Designing a nanobody against a bacterial four-helix bundle protein

The target is a bacterial four-helix bundle protein: MNTVRSYKDLIVWQKSIDLVVLVYAATKQFPSDERFGLSSQMQRASVSIAANIAEGHGRGTRSDYAHFLDMANGSVAEVETILTIARKLSHCSSEQCSTIEKQLSEIGKMLGVLRAKLRPRA

The starting nanobody, numbered sequentially along its chain, is: EVQLVESGGGLVQAGGSLRLSCVASGITDDLIAMAWYRQPPGNERDWVATIVLDFTFYADSVKGRFTVSRDNAKNTLYLQMNSLEPEDTATYYCWDYSNKIWGQGTLVTVSS

Folding the sequences together gives this model.
């Protein structure tokens, strides 16, 4: 898959779509009383990562792009926080939690690299 | 075994519309994330649109003209293509992010 002229050239965007799939699978196993709590929040936060990357890539300025990457990184932290809570409450299996953590870590590192390219030198 | 089969391609004049379908069979889980790609003649496969849960994403070249949607009861992904241009001529493929599989493709030809 090497034919993209848009934000899909960003491997991080593709990984964020894969993360949504993982989050959806895990949150379906959460207790039903979390349906409008942790499940909904985690799902929305995971989609926000992908949406912010896409929005930033479409912007015409470096500062706009950097802003949306910062928002994407904030959404990564939100998913991490919810995952930590879900793990403490035993809502997901150790394997599911670890898989999501690994994907989040990779996304966070890639966002950091992209963001660093947009910083002015001090 | 999961399989994706596209249909609805054909010959259409510029300015026309087509609706493509992608039927998934062998699915035991909900379809979470699906996409449409296209491969113009002699070119590489290009991303067109993605649907994840209730959210949609579009390539700039098709935004406002194409709409991706799905019917989970029928395990079917749709691409409504309006205001077609000759540059939209391609073989259109669907992609399932969960199972990492492609369909066989359906040819769309847009004549001037």
């Amino acid at each position: 898959m090497n034919t993209v002229r848009s934000y899909k050239d960003l491997i991080v965007w593709q990984k964020s779509i894969d993360l949504v799939v993982l989050v959806y699978a895990a949150t379906k196993q959460f207790p039903s009383d979390e349906r409008f709590g942790l499940s909904s929040q985690m799902q929305r936060a995971s989609v926000s990562i992908a949406a912010n990357i896409a929005e930033g890539h479409g912007r015409g300025t470096r500062s706009d792009y950097a802003h949306f990457l910062d928002m994407a990184n904030g959404s990564v932290a939100e998913v991490e926080t919810i995952l930590t809570i879900a793990r403490k409450l035993s809502h997901c299996s150790s394997e599911q939690c670890s898989t999501i953590e690994k994907q989040l870590s990779e996304i966070g590192k890639m966002l950091g690299v992209l963001r660093a390219k947009l910083r002015p030198r001090a | 075994e999961v399989q994706l089969v596209e249909s609805g391609g054909g010959l259409v004049q510029a300015g026309g519309s087509l609706r493509l379908s992608c039927v998934a069979s062998g699915i035991t889980d909900d379809l979470i994330a699906m996409a449409w790609y296209r491969q113009p003649p002699g070119n590489e496969r290009d991303w067109v649109a993605t649907i994840v849960l209730d959210f949609t994403f579009y390539a700039d070249s098709v935004k406002g003209r194409f709409t991706v949607s799905r019917d989970n009861a029928k395990n079917t992904l749709y691409l409504q293509m309006n205001s077609l241009e000759p540059e939209d001529t391609a073989t259109y493929y669907c992609w399932d992010y969960s199972n990492k599989i492609w369909g066989q493709g359906t040819l769309v030809t847009v004549s001037s």

All structures and outcomes here come from computation, and none from experiment.

Step 1. Ile32Tyr, in the nanobody's CDR1 loop, is predicted to be deleterious. Ile32 rests against target Val21 and Tyr24, whereas the tyrosine variant cannot be placed on the target with confidence. A large ring with a polar hydroxyl may fit poorly where a compact hydrocarbon sits. The starting design remains the current lead.

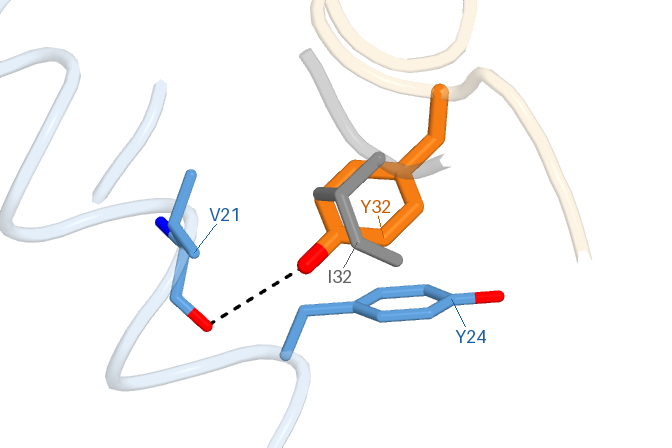
Ile32Tyr beside target Val21 and Tyr24, with the old side chain in gray, the new one in orange and target residues in blue. In every panel, a dashed line is a polar contact in that particular model; the text counts only contacts that most of the models share.

Step 2. Ile32Ser in CDR1, together with Phe55Trp in CDR2, scores far below the current lead. Ile32 covers target Val21 and Tyr24, and Phe55 meets target Val47, but the variant has no reliable binding arrangement. Serine removes nonpolar surface and tryptophan adds bulk, so either could be responsible.

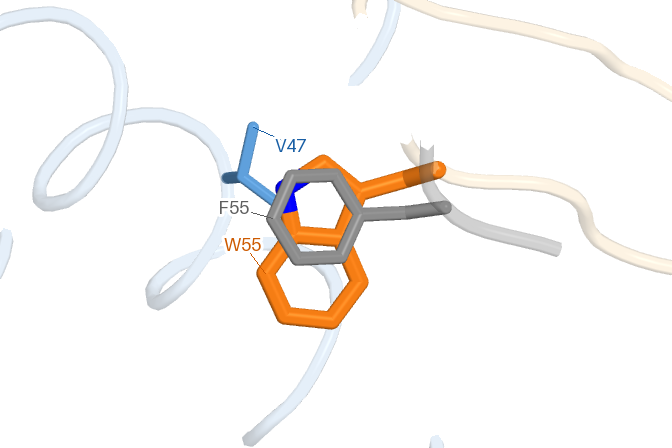
Phe55Trp beside target Val47.

Step 3. Phe57Ile, in CDR2, is predicted to diminish binding sharply. The phenylalanine lies against target Trp13 and Ala51, and with isoleucine no convincing complex emerges. Since both side chains are hydrophobic, the site probably depends on the reach and flat face of the ring.

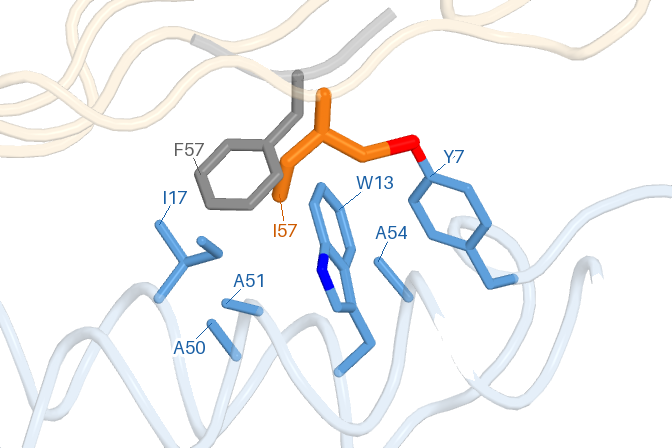
Phe57Ile among target Tyr7, Trp13, Ile17, Ala50, Ala51 and Ala54.

Step 4. With Phe55Tyr in CDR2 and Tyr97Ala in CDR3, the nanobody is much less likely to bind, by the model. In the current lead, Phe55 contacts target Val47 and Tyr97 lies across target Gln14 and Ile17; the variant's placement is uncertain. Removing the ring at 97 plausibly costs packing, although a new hydroxyl near a nonpolar valine could also hurt.

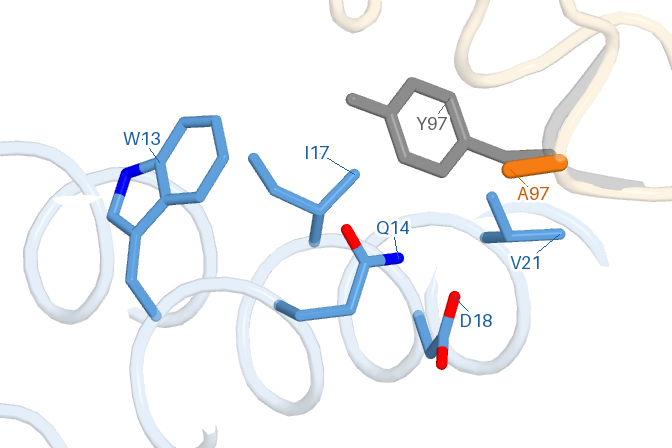
Tyr97Ala, overlaid on the earlier design's pose, with target Trp13, Gln14, Ile17, Asp18 and Val21.

Step 5. Ala33Glu in CDR1, paired with Phe57Ser, underperforms severely in silico. Ala33 only grazes target Ile17 and Val21, while Phe57 presses on target Trp13 and Ala51. No dependable pose is found for the variant. Losing the ring is already costly in step 3, and a charge beside two hydrophobic residues may add to the penalty.

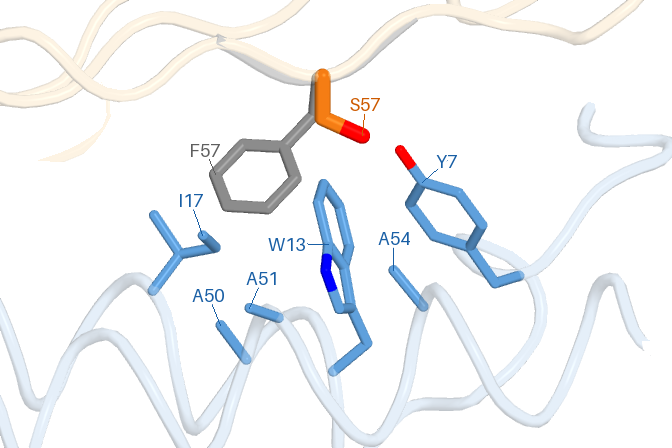
Phe57Ser, overlaid on the earlier design's pose, with target Tyr7, Trp13, Ile17, Ala50, Ala51 and Ala54.

Step 6. Phe57Leu, combined with Lys100Arg in CDR3, scores far below the current lead. Phe57 normally meets target Trp13 and Ala51, and Lys100 forms a salt bridge with target Asp18, but the new complex is too uncertain to show what survives. Arginine keeps the positive charge, so suspicion falls on the missing ring, although the two effects are not separated.

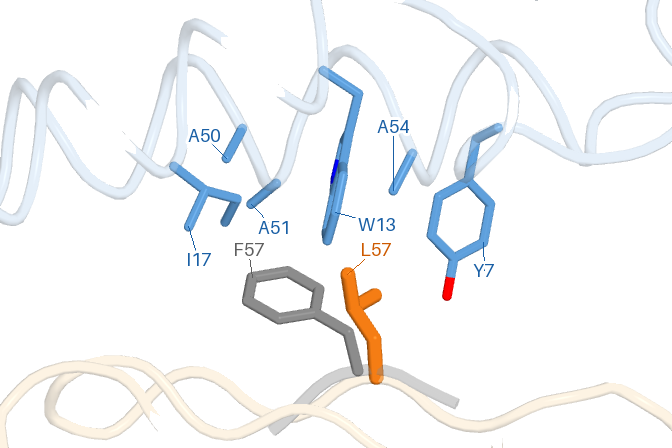
Phe57Leu among target Tyr7, Trp13, Ile17, Ala50, Ala51 and Ala54.

Step 7. The CDR1 substitutions Asp30Leu and Ile32Ser are predicted to be strongly deleterious together. Asp30 brushes target Tyr24 and Lys28, and Ile32 sits against target Val21 and Tyr24. The variant finds no clear seat on the target. As in step 2, serine may be too small and polar for this patch, but again it has a partner that could share the blame.

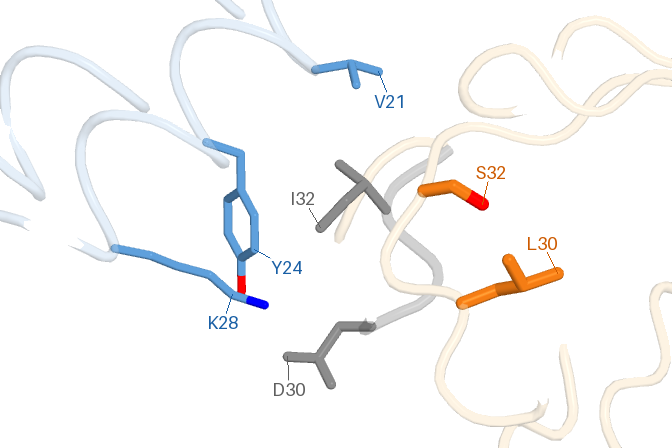
Ile32Ser and Asp30Leu near target Val21, Tyr24 and Lys28.

Step 8. Tyr58His in CDR2, with Ser98Thr in CDR3, is predicted to boost binding. Neither residue at 58 makes lasting contact with the target. Ser98 hardly reaches target Val21, whereas Thr98 packs against it. Threonine's extra methyl group suits a nonpolar neighbour and offers the simplest explanation, though an indirect contribution from histidine is possible. Both substitutions enter the current lead.

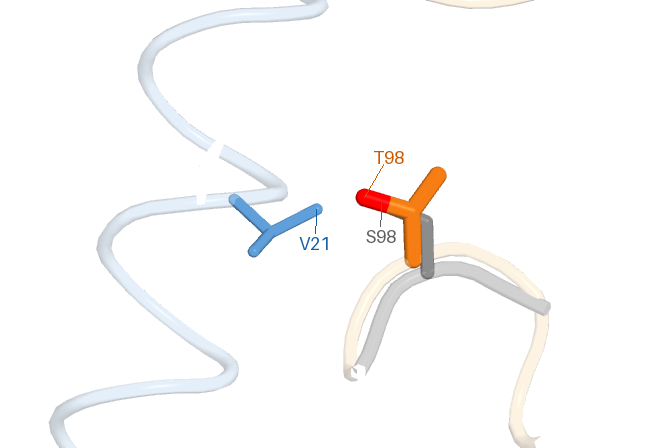
Ser98Thr beside target Val21.

Step 9. Val52Leu, in CDR2, outperforms the current lead in silico. Both side chains contact target Ile17 and Val20, and the longer leucine may fill the space against this helix more completely. The contacts alone do not explain the gain, especially as binder Phe57 loses its packing against target Ala51. Leu52 is carried forward.

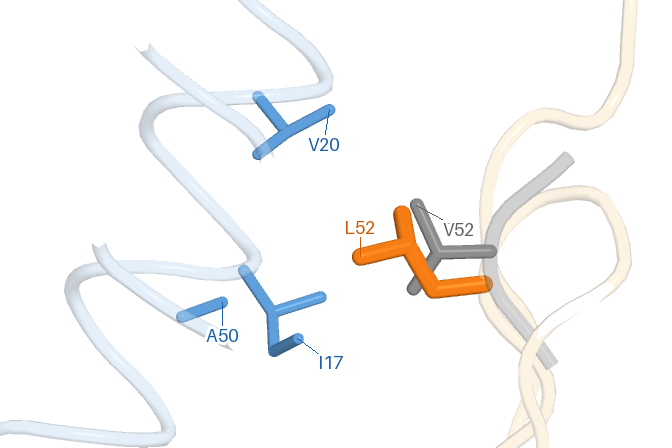
Val52Leu with target Ile17, Val20 and Ala50.

Step 10. Leu53Tyr and Phe55Ile, both in CDR2, make the nanobody far less likely to bind, by the model. Tyr53 still lies against target Tyr24, as leucine does, but Ile55 only skims target Val47, which phenylalanine contacts firmly. Thinner packing, the branched shape of isoleucine or extra bulk at 53 might each contribute. Neither substitution is kept.

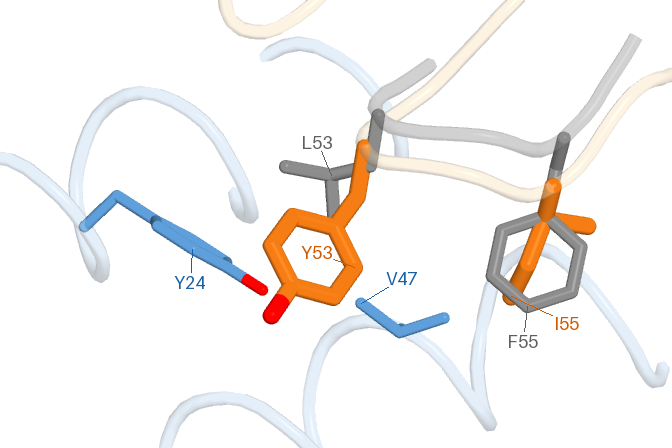
Leu53Tyr and Phe55Ile with target Tyr24 and Val47.

Step 11. Leu53Val with Phe55Leu scores above the current lead. Val53 preserves the contact with target Tyr24, while Leu55 trades firm packing on target Val47 for light contact with Val47 and Ala51. Looser contact with Val47 is therefore unlikely to account for step 10 alone. The smaller pair may let the loop settle more comfortably, but the contacts give no clear reason for the gain. Both join the current lead.

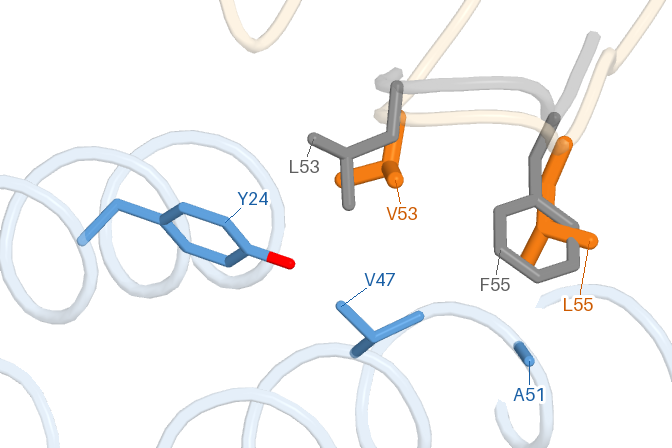
Leu53Val and Phe55Leu with target Tyr24, Val47 and Ala51.

Step 12. Ala33Gln plus Val53Ile is predicted to diminish binding greatly. Ala33 sits just within reach of target Ile17 and Val21, and Val53 meets target Tyr24; the variant yields no trustworthy pose. Since the similarly sized leucine is accommodated at 53 in earlier designs, the long, polar glutamine is the likelier problem. Glutamate at 33 in step 5 fits that reading, though neither is tested alone.

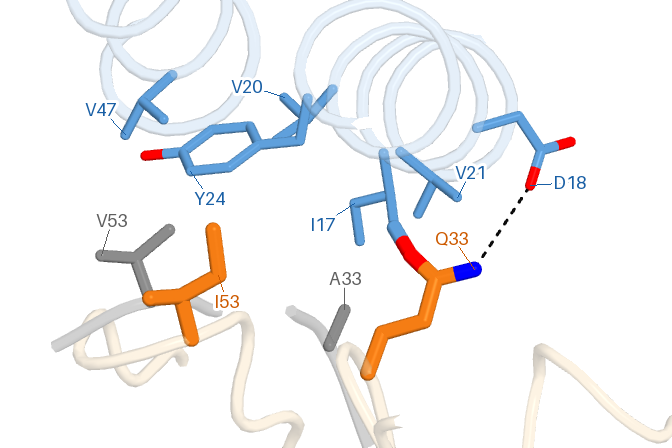
Ala33Gln and Val53Ile with target Ile17, Asp18, Val20, Val21, Tyr24 and Val47.

Step 13. The combination of Ile32Phe and Leu52Gly underperforms by a wide margin in silico. In the current lead, Ile32 contacts target Tyr24 and Leu52 covers target Ile17 and Val20. The variant cannot be positioned reliably. Glycine removes the side chain and may loosen the loop, while phenylalanine may crowd position 32, as suspected for tyrosine in step 1.

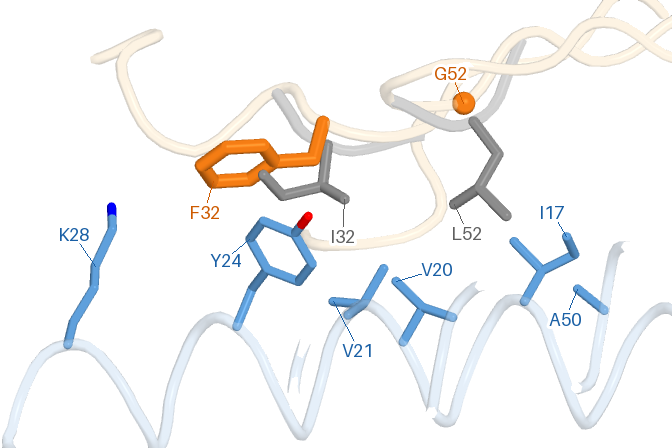
Ile32Phe and Leu52Gly, overlaid on the earlier design's pose, with target Ile17, Val20, Val21, Tyr24, Lys28 and Ala50.

Step 14. Leu52Phe with Thr98Ser is predicted to be highly deleterious. Leu52 packs against target Ile17 and Val20, and Thr98 against target Val21, but no well-defined complex remains after the change. Serine gives up the methyl group gained in step 8. Because the starting design docks with Ser98, an oversized ring at 52 seems the more probable cause.

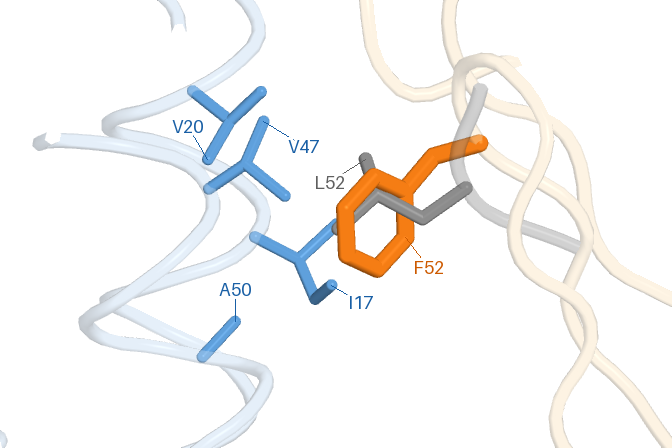
Leu52Phe with target Ile17, Val20, Val47 and Ala50.

Step 15. Leu52Ile scores below the current lead. Isoleucine keeps the contact with target Ile17 but loses the one with target Val20. The two side chains are isomers, so this comparison points to shape: leucine branches farther from the backbone, which probably helps it span both residues in this design. Leu52 stays.

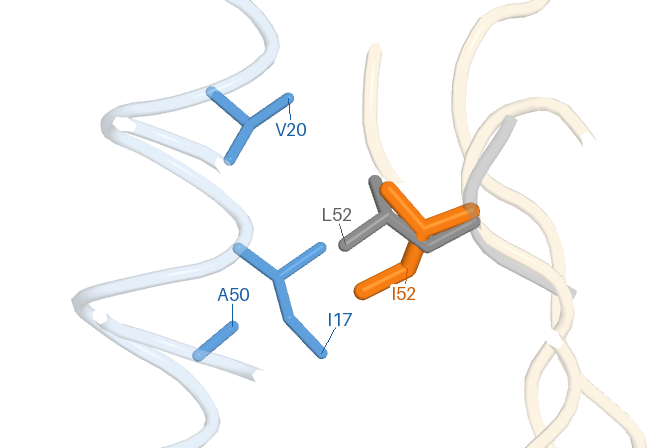
Leu52Ile with target Ile17, Val20 and Ala50.

Step 16. With Tyr97Trp and Lys100Gln in CDR3, the nanobody is much less likely to bind, by the model. In the current lead, Tyr97 hydrogen-bonds to target Gln14 and rests on target Ile17. Trp97 keeps Ile17 but exchanges the Gln14 bond for packing and a hydrogen bond with target Asp18. Meanwhile, the salt bridge from Lys100 to Asp18 disappears, and Gln100 makes no persistent contact. A neutral hydrogen bond may be a poor replacement for the charge pair, though either substitution could drive the loss.

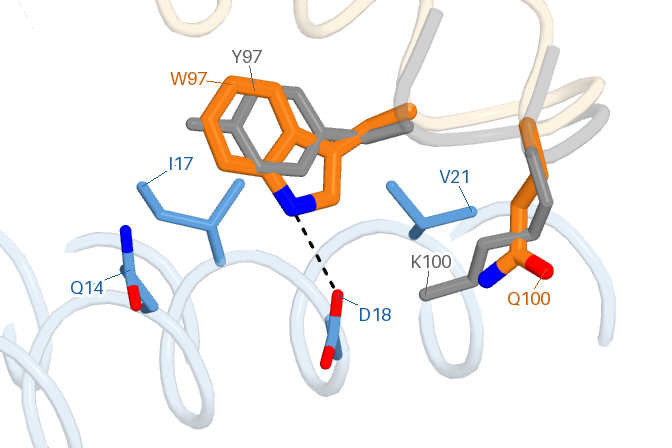
Tyr97Trp and Lys100Gln with target Gln14, Ile17, Asp18 and Val21.

The best design overall comes from step 11 and carries Val52Leu, Leu53Val, Phe55Leu, Tyr58His and Ser98Thr. It scores far above the starting nanobody, and its interface is predicted with confidence.

Its sequence is: EVQLVESGGGLVQAGGSLRLSCVASGITDDLIAMAWYRQPPGNERDWVATILVDLTFHADSVKGRFTVSRDNAKNTLYLQMNSLEPEDTATYYCWDYTNKIWGQGTLVTVSS

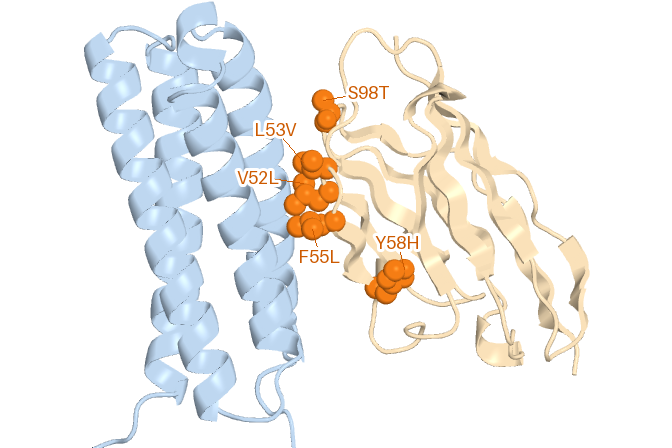
The whole final complex, with the target in pale blue, the binder in pale orange and the side chains that differ from the start as orange spheres.

Against this target, the predictions favor closely fitted nonpolar side chains along the helical face. Binder Phe57 lies against target Trp13, Ala51 and Ala54 in the final complex, and every variant lacking this ring scores far lower. The binder's framework residues Trp47 and Thr50 also meet target Trp13, with Trp47 reaching target Leu10, although neither is varied. Farther along the helix, aliphatic groups of modest size are preferred: binder Leu52 on target Ile17 and Val20, binder Thr98 on target Val21, and binder Ile32 and Val53 on target Tyr24. The preference for Leu52 rests on single substitutions, whereas Thr98 is supported only together with His58, and Val53 only with the lightly contacting Leu55.

Polar contacts border this core in the favored design. Binder Tyr97 hydrogen-bonds to target Gln14 while covering Ile17, and binder Lys100 supplies a positive charge for target Asp18. Binder Asp29 and Asp60 form modelled salt bridges with target Lys28 and Arg5, respectively, whose importance is untested.

The predictions argue most directly against isoleucine at binder position 57 or 52 and tyrosine at 32. With less certainty, because the substitutions come in pairs, they also disfavor serine or phenylalanine at 32, long polar side chains at 33, glycine at 52, rings at 52 or 53, and giving up Tyr97 or Lys100. Hydrophobic character alone appears insufficient on this surface, where the favored side chains also match the size and shape of their sites.